Q: The target is a DUF4258 domain-containing protein from Deinococcus: MTGGFDFTTEEVQQWEIDAIWQAIDESTLRFSLHAASELSLDALTTEDVLDAISLYDEVSKDLPDNDLGRAAGINFDRHLETVTIRAKVGWNRNGYYIVITVMSN

The starting antibody Fv is: VH: QVQLVQSGAEVKKPGASVKVSCKAFGYTFTNGLIHWVRQAPGQGLEWVGWIYPSKGETRYAQKFQGRVTMTRDTSISTAYMELSRLRSDDTAVYYCARSRRAQPNYVDSWGQGTMVTVSS VL: DIQMTQSPSSVSASVGDRVTIACQASQYNISYVNWYQQRPGKAPQLLIYAADNLQSGVPSRFSGSGSGTDFTLTINSLQPEDFATYYCQQRHKQHLTFGGGTKLEIK

Backbone model:
Amino acid sequence: MTGGFDFTTEEVQQWEIDAIWQAIDESTLRFSLHAASELSLDALTTEDVLDAISLYDEVSKDLPDNDLGRAAGINFDRHLETVTIRAKVGWNRNGYYIVITVMSN
Amino acid sequence: QVQLVQSGAEVKKPGASVKVSCKAFGYTFTNGLIHWVRQAPGQGLEWVGWIYPSKGETRYAQKFQGRVTMTRDTSISTAYMELSRLRSDDTAVYYCARSRRAQPNYVDSWGQGTMVTVSS
Amino acid sequence: DIQMTQSPSSVSASVGDRVTIACQASQYNISYVNWYQQRPGKAPQLLIYAADNLQSGVPSRFSGSGSGTDFTLTINSLQPEDFATYYCQQRHKQHLTFGGGTKLEIK
């Protein structure tokens, strides 16, 4: 299993998703302190976020963007009846995938 | 090892409803999806929809919206598919099949199938 | 929604032959294709997932390839048990879509 992302393209590739899904299966996907606080504020559970990543409706890739300071990663959007949950997964240099932001509308 | 065991064959008249059950063994029922896939005699596979037992969430193929209801009872690890307002072209073998929650792109275990015959 | 076209719809072949089955999606989809084998009178079984990964217990004479919209299943040196119907499948927007099937018959 190769970690990280392919930042030579803005198109999300299935192997990138598969790597994140494997991290869920292995219980190695982590949550940043920021994402953990967003769960509390939005009354979401970690399971809600894992479901959004597994059962996503749409995905998009944020490339590294030095001008905007935006964190690179893959966004997983899950459309529920009244809300959309977005989870952004990044790659930590220490060798693991990490949920870096969580939003709900 | 994963095993899905379905209820027995059904014979129905047009306009009736049918409810097929699928009991799961050998894995944590709430950590996967149950899909329903049908196959009319001599025809190919047609996806009907899925249920996520952990939360009861469902997705249905557009063709079945308004006529299909998928439910589950987590206490007995059983999923159900109910198809209403039956017509003769609903005659098919109905399979349940499982995907792992973290591998939702494909199914990796199938039930034995339930023949549903709709005739006058 | 996405449509999956398999070709040929049927093929007649002999034990020992090499057979290639094609599957084409009507539009680009991020998901790779999965393949199922259905023997007469039996439920389908997963054969290949994510284009080219063999499910546990599947003989190495089966292989898959492809990306984008074009995928293939190849069976090298057909055996009697390989005469079955083969289906490709993708997930698109939470839905599964199956190809129309390819029936492999003994010549």
């Amino acid at each position: 299993m190769t970690g990280g992302f392919d930042f030579t393209t803005e198109e999300v590739q299935q192997w990138e998703i598969d790597a994140i899904w494997q991290a869920i299966d292995e219980s190695t996907l982590r949550f940043s302190l920021h994402a953990a606080s967003e769960l509390s504020l939005d009354a979401l559970t970690t399971e809600d976020v894992l479901d959004a990543i597994s059962l996503y409706d749409e995905v998009s890739k944020d490339l590294p963007d030095n001008d905007l300071g935006r964190a690179a990663g893959i966004n997983f959007d899950r459309h529920l009846e009244t809300v959309t949950i977005r989870a952004k997964v990044g790659w930590n240099r220490n060798g693991y995938y990490i949920v870096i932001t969580v939003m709900s509308n | 090892q994963v095993q899905l065991v379905q209820s027995g064959a059904e014979v129905k008249k047009p306009g009736a409803s049918v409810k097929v059950s699928c009991k799961a063994f050998g894995y944590t029922f709430t950590n996967g999806l149950i899909h329903w896939v049908r196959q009319a005699p001599g025809q190919g596979l047609e996806w009907v929809g899925w249920i996520y037992p952990s939360k009861g969430e469902t997705r249905y193929a557009q063709k079945f919206q308004g006529r299909v209801t998928m439910t589950r009872d987590t206490s007995i690890s059983t999923a159900y598919m109910e198809l209403s307002r039956l017509r003769s072209d609903d005659t098919a073998v109905y399979y349940c099949a499982r995907s792992r929650r973290a591998q939702p792109n494909y199914v990796d275990s199938w039930g034995q199938g339930t023949m549903v015959t709709v005739s006058s | 929604d996405i449509q999956m076209t398999q070709s040929p719809s049927s093929v007649s072949a002999s034990v020992g032959d090499r057979v290639t089955i094609a599957c084409q999606a009507s539009q680009y989809n991020i998901s790779y294709v999965n393949w199922y084998q259905q023997r007469p009178g039996k439920a389908p079984q997963l054969l290949i997932y994510a284009a080219d990964n063999l499910q546990s217990g599947v003989p190495s004479r089966f292989s898959g390839s492809g990306s984008g919209t074009d995928f293939t299943l190849t069976i090298n040196s057909l055996q009697p048990e390989d005469f079955a119907t083969y289906y490709c499948q993708q997930r698109h927007k939470q839905h599964l879509t199956f190809g129309g099937g390819t029936k492999l018959e003994i010549k």

A: The structures and the effects of every mutation are computed predictions, not measurements.

Q: Numbering each chain sequentially, what does heavy K55S + light I30M + light Y32Q do?

A: It is predicted to be tolerated, with about no change, so the starting design remains the template. Heavy S55 loses lysine's salt bridges to target D48 and D51, and light Q32 only grazes target Q14. Light M30 extends its packing to target Q14 and V59, which may offset those losses.

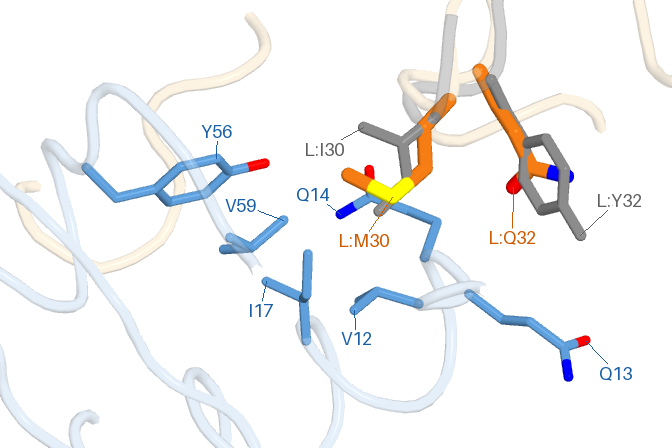
Light I30M + Y32Q near target V12, Q14, I17 and V59, with old side chains gray, new ones orange and target residues blue. These views use one predicted model apiece and draw its polar contacts as dashes; only those that persist from model to model count as bonds in the text.

Q: What about heavy Y52H + E57Y?

A: It comes out far behind in the prediction. Heavy H52 keeps tyrosine's contacts with target D51 and L55, but heavy Y57 trades a salt bridge with target R78 for packing against L80. Heavy K55, in the same CDR2 loop, also loses its bridge to target D51. Weaker charge pairing may contribute, though neither mutation is isolated.

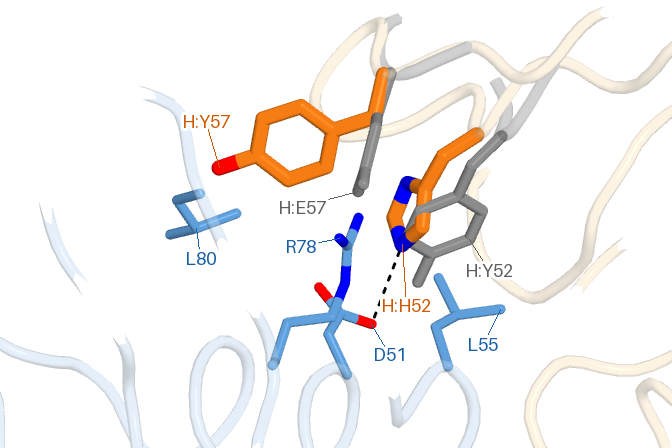
Heavy Y52H + E57Y beside target D51, L55, R78 and L80.

Q: And heavy A102T + light S31T?

A: This is a better predicted binder and becomes the template. Where alanine only brushed the target helix, heavy T102 in CDR3 rests against target I24 and D25 and hydrogen-bonds to D25. Threonine's methyl and hydroxyl plausibly suit this partly hydrophobic, partly acidic patch. Light position 31 stays marginal, but both mutations carry forward and share the credit.

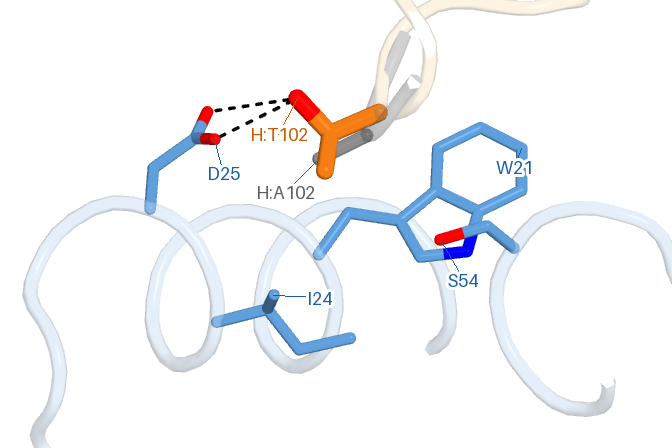
Heavy A102T with target W21, I24, D25 and S54.

Q: How does heavy Y52R + light I30L + light Y32F fare?

A: It is a large predicted loss. In the template, heavy Y52 hydrogen-bonds to target D51 and lies against D51 and L55, a fit that flexible arginine may not reproduce. The design cannot be placed reliably on the target, so its new contacts are unknown.

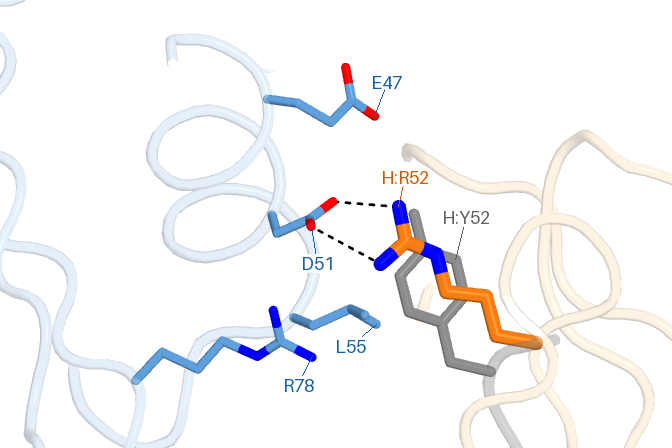
Heavy Y52R near target E47, D51, L55 and R78.

Q: What happens with heavy Y52F + R101H + T102N?

A: It is predicted to diminish binding sharply. Heavy F52 keeps its packing but lacks the hydroxyl that bonded to target D51. Heavy H101 replaces salt bridges to target E47 and D51 with a hydrogen bond to D51 and contact with L55. Heavy N102 still bonds to target D25 but leaves I24. These losses may add up.

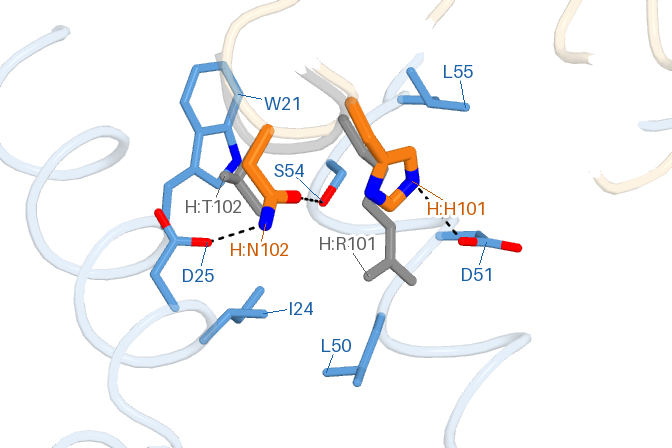
Heavy R101H + T102N among target I24, D25, D51 and L55.

Q: And heavy E57T + light T31V?

A: It comes out about level in the prediction, and the template stays. Heavy T57 hydrogen-bonds to target R78 in place of the salt bridge, light V31 remains peripheral, and light Y28 gains a bond to target E11. A neutral polar partner may be enough for target R78.

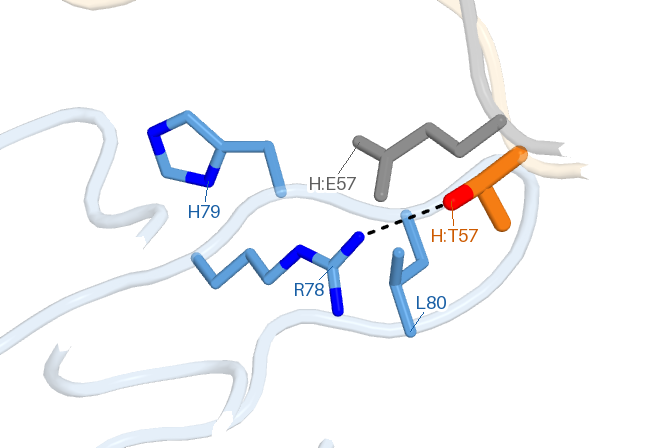
Heavy E57T beside target R78, H79 and L80.

Q: What does heavy Y52F + E57L + N105P give?

A: A much poorer predicted binder, with no trustworthy placement. The mutations remove the polar groups that engaged target D51, R78 and Q14, respectively. Proline may also distort the heavy CDR3 loop, but the effects cannot be separated.

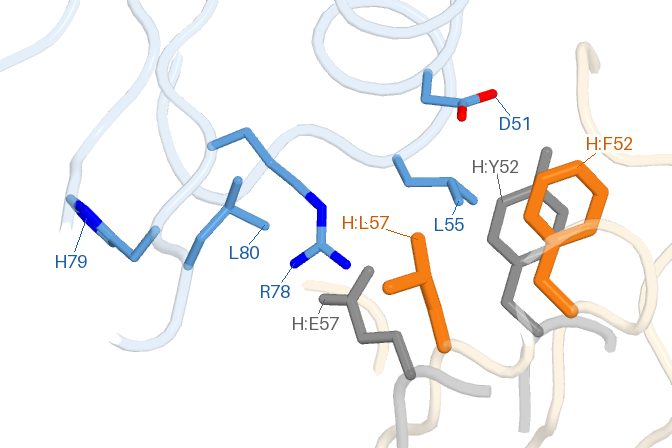
Heavy Y52F + E57L near target D51, L55 and R78.

Q: How about heavy R59L + heavy R101Y + light Y32G?

A: It comes out ahead in the prediction, and all three mutations enter the template. Heavy Y101 gives up arginine's salt bridges to target E47 and D51, but packs against L50 and S54 and hydrogen-bonds to D51, S54 and the backbone of L50 and D51. Heavy S54 now bonds to target E47. Heavy L59 loses the bridge to target D57, and light G32 leaves target Q14. The ring's close fit may outweigh the lost charge pairs, though tyrosine is not tested alone.

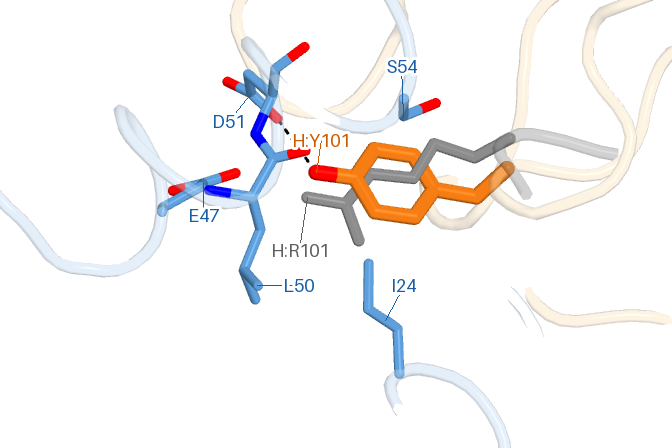
Heavy R101Y with target E47, L50, D51 and S54.

Q: What is the effect of heavy L33R + T102Y?

A: It is predicted to be very damaging, and no dependable complex emerges. Heavy L33 in CDR1 sits against target L55, where a charge probably fits poorly. Tyrosine may be too bulky for the place heavy T102 fills beside target W21, I24 and D25.

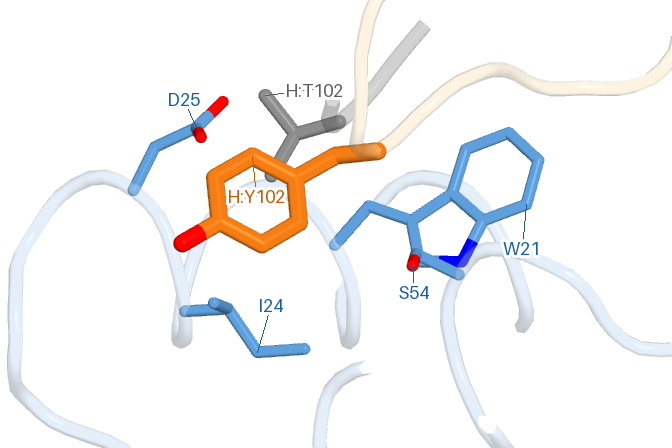
Heavy T102Y near target W21, I24 and D25.

Q: And heavy K55H + N105Y?

A: The predicted loss is large. In the template, heavy K55 pairs with target D48 and D51, which mostly neutral histidine would do less well, although an earlier design tolerates serine here. Heavy N105 bonds to target Q14 and touches W21, where tyrosine may crowd. The new arrangement is too uncertain to check either idea.

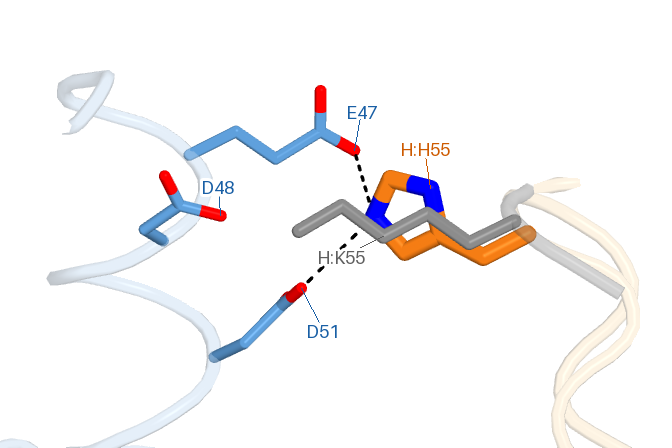
Heavy K55H beside target E47, D48 and D51.

Q: Where does heavy E57A + light R91W + light Q94K land?

A: Far behind the template in the prediction. Heavy A57 loses the bridge to target R78, and light W91 in CDR3 loses arginine's hydrogen bonds to the backbone of target S54 and Y56. Light K94 gains a bridge to target D57 but sits near the positive R78, while light K93 loses its bridge to target E58. The new pairing apparently cannot compensate.

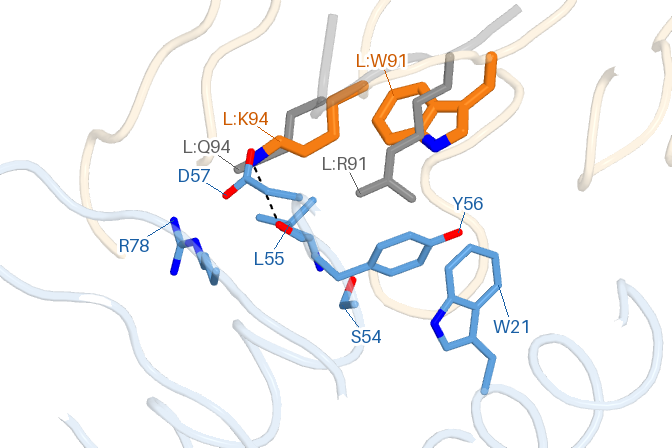
Light Q94K + R91W with target S54, Y56, D57 and R78.

Q: What about heavy Y52H + heavy K55M + light I30Q?

A: It is predicted to diminish binding greatly, leaving no reliable view of the contacts. In the template, heavy Y52 bonds to target E47 and D51, and histidine has less reach. Methionine cannot keep heavy K55's salt bridges, and light Q30 is polar where isoleucine meets target V12. Any of these could contribute.

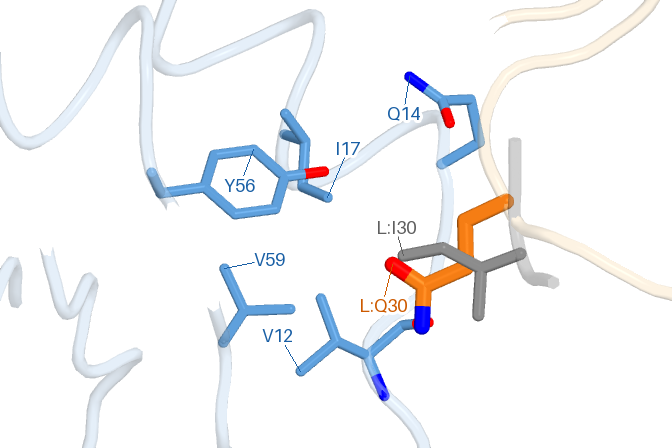
Light I30Q near target V12, Q14, I17 and V59.

Q: How does heavy R100G + T102A do?

A: It is a far poorer predicted binder. Target D25 loses both its salt bridge from heavy R100 and its hydrogen bond from heavy T102, and alanine no longer packs against target I24. This suggests that target D25 is an important anchor, although glycine may also loosen the loop.

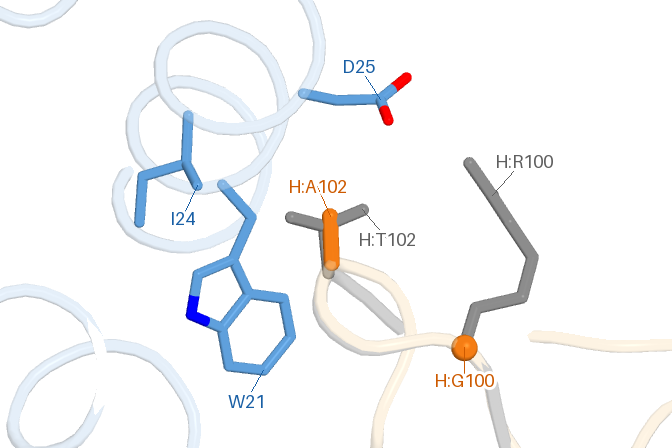
Heavy T102A + R100G beside target W21, I24 and D25.

Q: And heavy Y101R + T102A + P104S?

A: It comes out behind in the prediction. Heavy R101 regains bridges to target E47 and D51 but lacks tyrosine's bonds to the L50 and D51 backbone. Heavy A102 retains only target W21. Heavy S104 exchanges packing against target W21 for a bond to the backbone of target S54, while heavy Q103 takes up contact with that tryptophan.

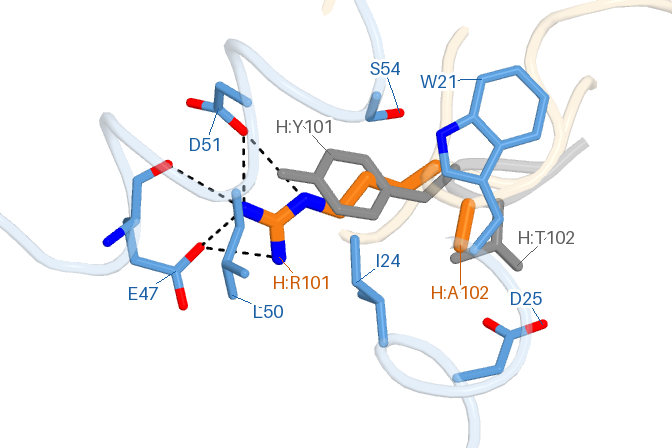
Heavy Y101R + T102A among target W21, D25, E47 and D51.

Q: What comes of heavy R100Y + heavy Y101H + light K93T?

A: It is a steep predicted loss. The mutations remove two positive charges that pair with acids in the template, heavy R100 with target D25 and light K93 with target E58. Histidine may also be too short to make heavy Y101's bonds to target L50 and D51. No reliable placement emerges, so these explanations rest on the old contacts alone.

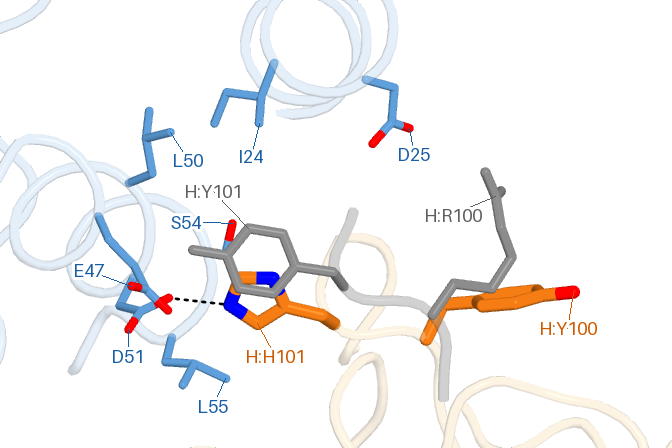
Heavy Y101H + R100Y near target D25, L50, D51 and S54.

Q: What does heavy Y101R + T102A do without P104S?

A: It is predicted to be strongly damaging. Heavy R101 again bridges to target E47 and D51, while heavy A102 loses target D25. Reverting these positions together supports the value of the tyrosine and threonine as a pair. The milder loss when heavy P104S is included suggests that serine helps in this background, perhaps through its bond to the target backbone.

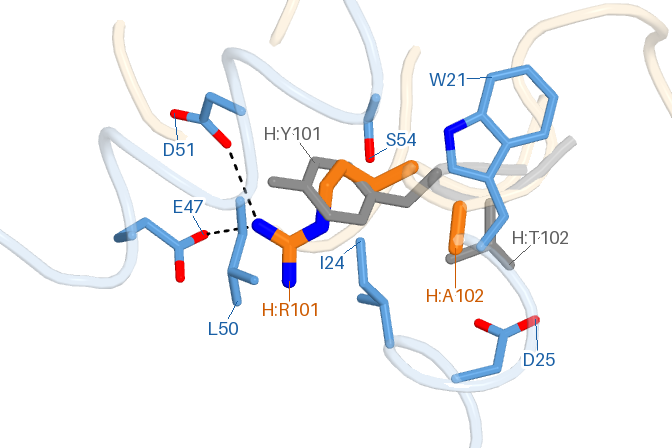
Heavy Y101R + T102A with target I24, D25, E47, L50 and D51.

Q: How about heavy T102V + heavy N105Q + light T31I?

A: This design comes out far behind in the prediction. Heavy V102 has threonine's shape and keeps its packing against target W21, I24 and D25, but has no hydroxyl to bond to D25. The longer heavy Q105 still touches target W21 but loses the bond to Q14. Light I31 adds packing against target I17 and W21, which apparently does not make up for the missing hydrogen bonds.

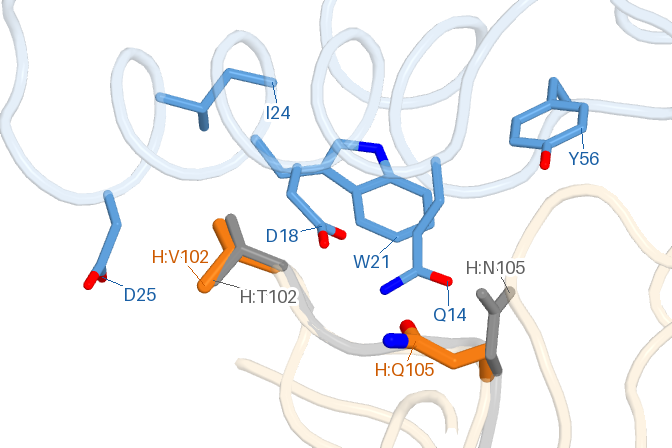
Heavy T102V + N105Q beside target Q14, W21, I24 and D25.

Q: And heavy Y52R + heavy E57T + light R91L?

A: Binding is predicted to diminish severely, and the modelled complex is too uncertain to interpret. Arginine replaces the heavy Y52 ring and hydroxyl that meet target E47, D51 and L55, and leucine cannot reproduce light R91's bonds to the backbone of target S54 and Y56. An earlier design tolerates heavy E57T, so the other two mutations are the likelier causes.

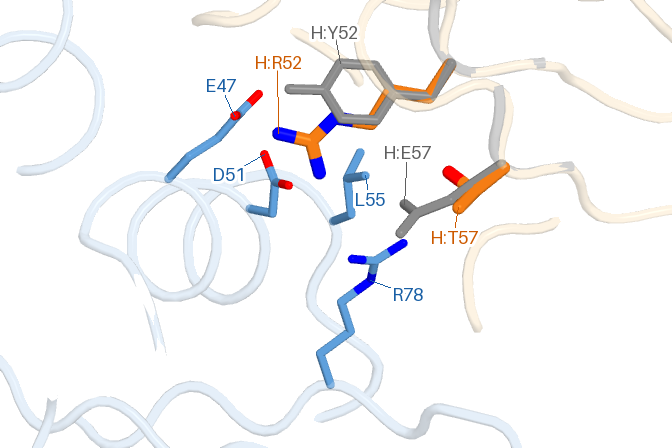
Heavy Y52R + E57T, laid onto the template's pose, near target E47, D51, L55 and R78.

Q: Which design is best overall?

A: It carries heavy R59L + R101Y + A102T and light S31T + Y32G, and it is a far better predicted binder than the start, with a confidently modelled interface. Its sequence is: VH: QVQLVQSGAEVKKPGASVKVSCKAFGYTFTNGLIHWVRQAPGQGLEWVGWIYPSKGETLYAQKFQGRVTMTRDTSISTAYMELSRLRSDDTAVYYCARSRYTQPNYVDSWGQGTMVTVSS VL: DIQMTQSPSSVSASVGDRVTIACQASQYNITGVNWYQQRPGKAPQLLIYAADNLQSGVPSRFSGSGSGTDFTLTINSLQPEDFATYYCQQRHKQHLTFGGGTKLEIK

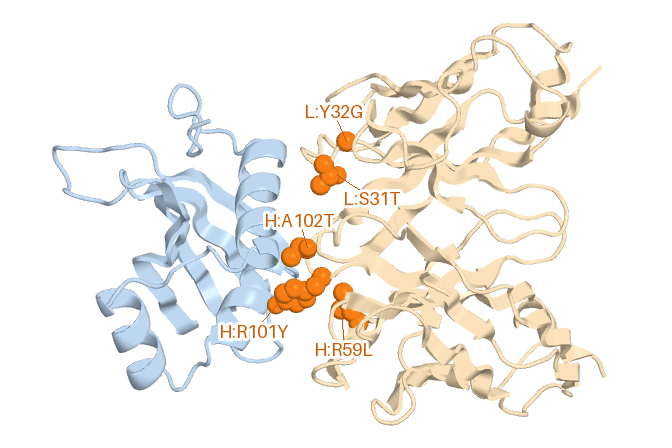
The whole final complex, with the target pale blue, the binder pale orange and the side chains that differ from the start as orange spheres.

Q: What does this target want from a binder?

A: The predictions favor side chains that both pack and hydrogen-bond along its acidic helices. These are tyrosines at heavy 52 and 101 around target D51, and a small, hydroxyl-bearing threonine at heavy 102 against target W21, I24 and D25. They also favor keeping heavy R100 paired with target D25, the short amide of heavy N105 at target Q14, and hydrophobic heavy L33 against target L55. In the light chain, R91 and Q94 supply hydrogen bonds to the target backbone from S54 to Y56, and light K93 pairs with target E58.

Not every salt bridge appears necessary, since those from heavy 55, 57, 59 and 101 are each lost in a design that holds level or gains. The predictions disfavor designs that replace heavy Y52 or N105, make heavy 102 bulky or remove its hydroxyl, or put a hydrophobic side chain at light 91. Because the mutations come in groups, these preferences are firmer for the combinations than for any single position.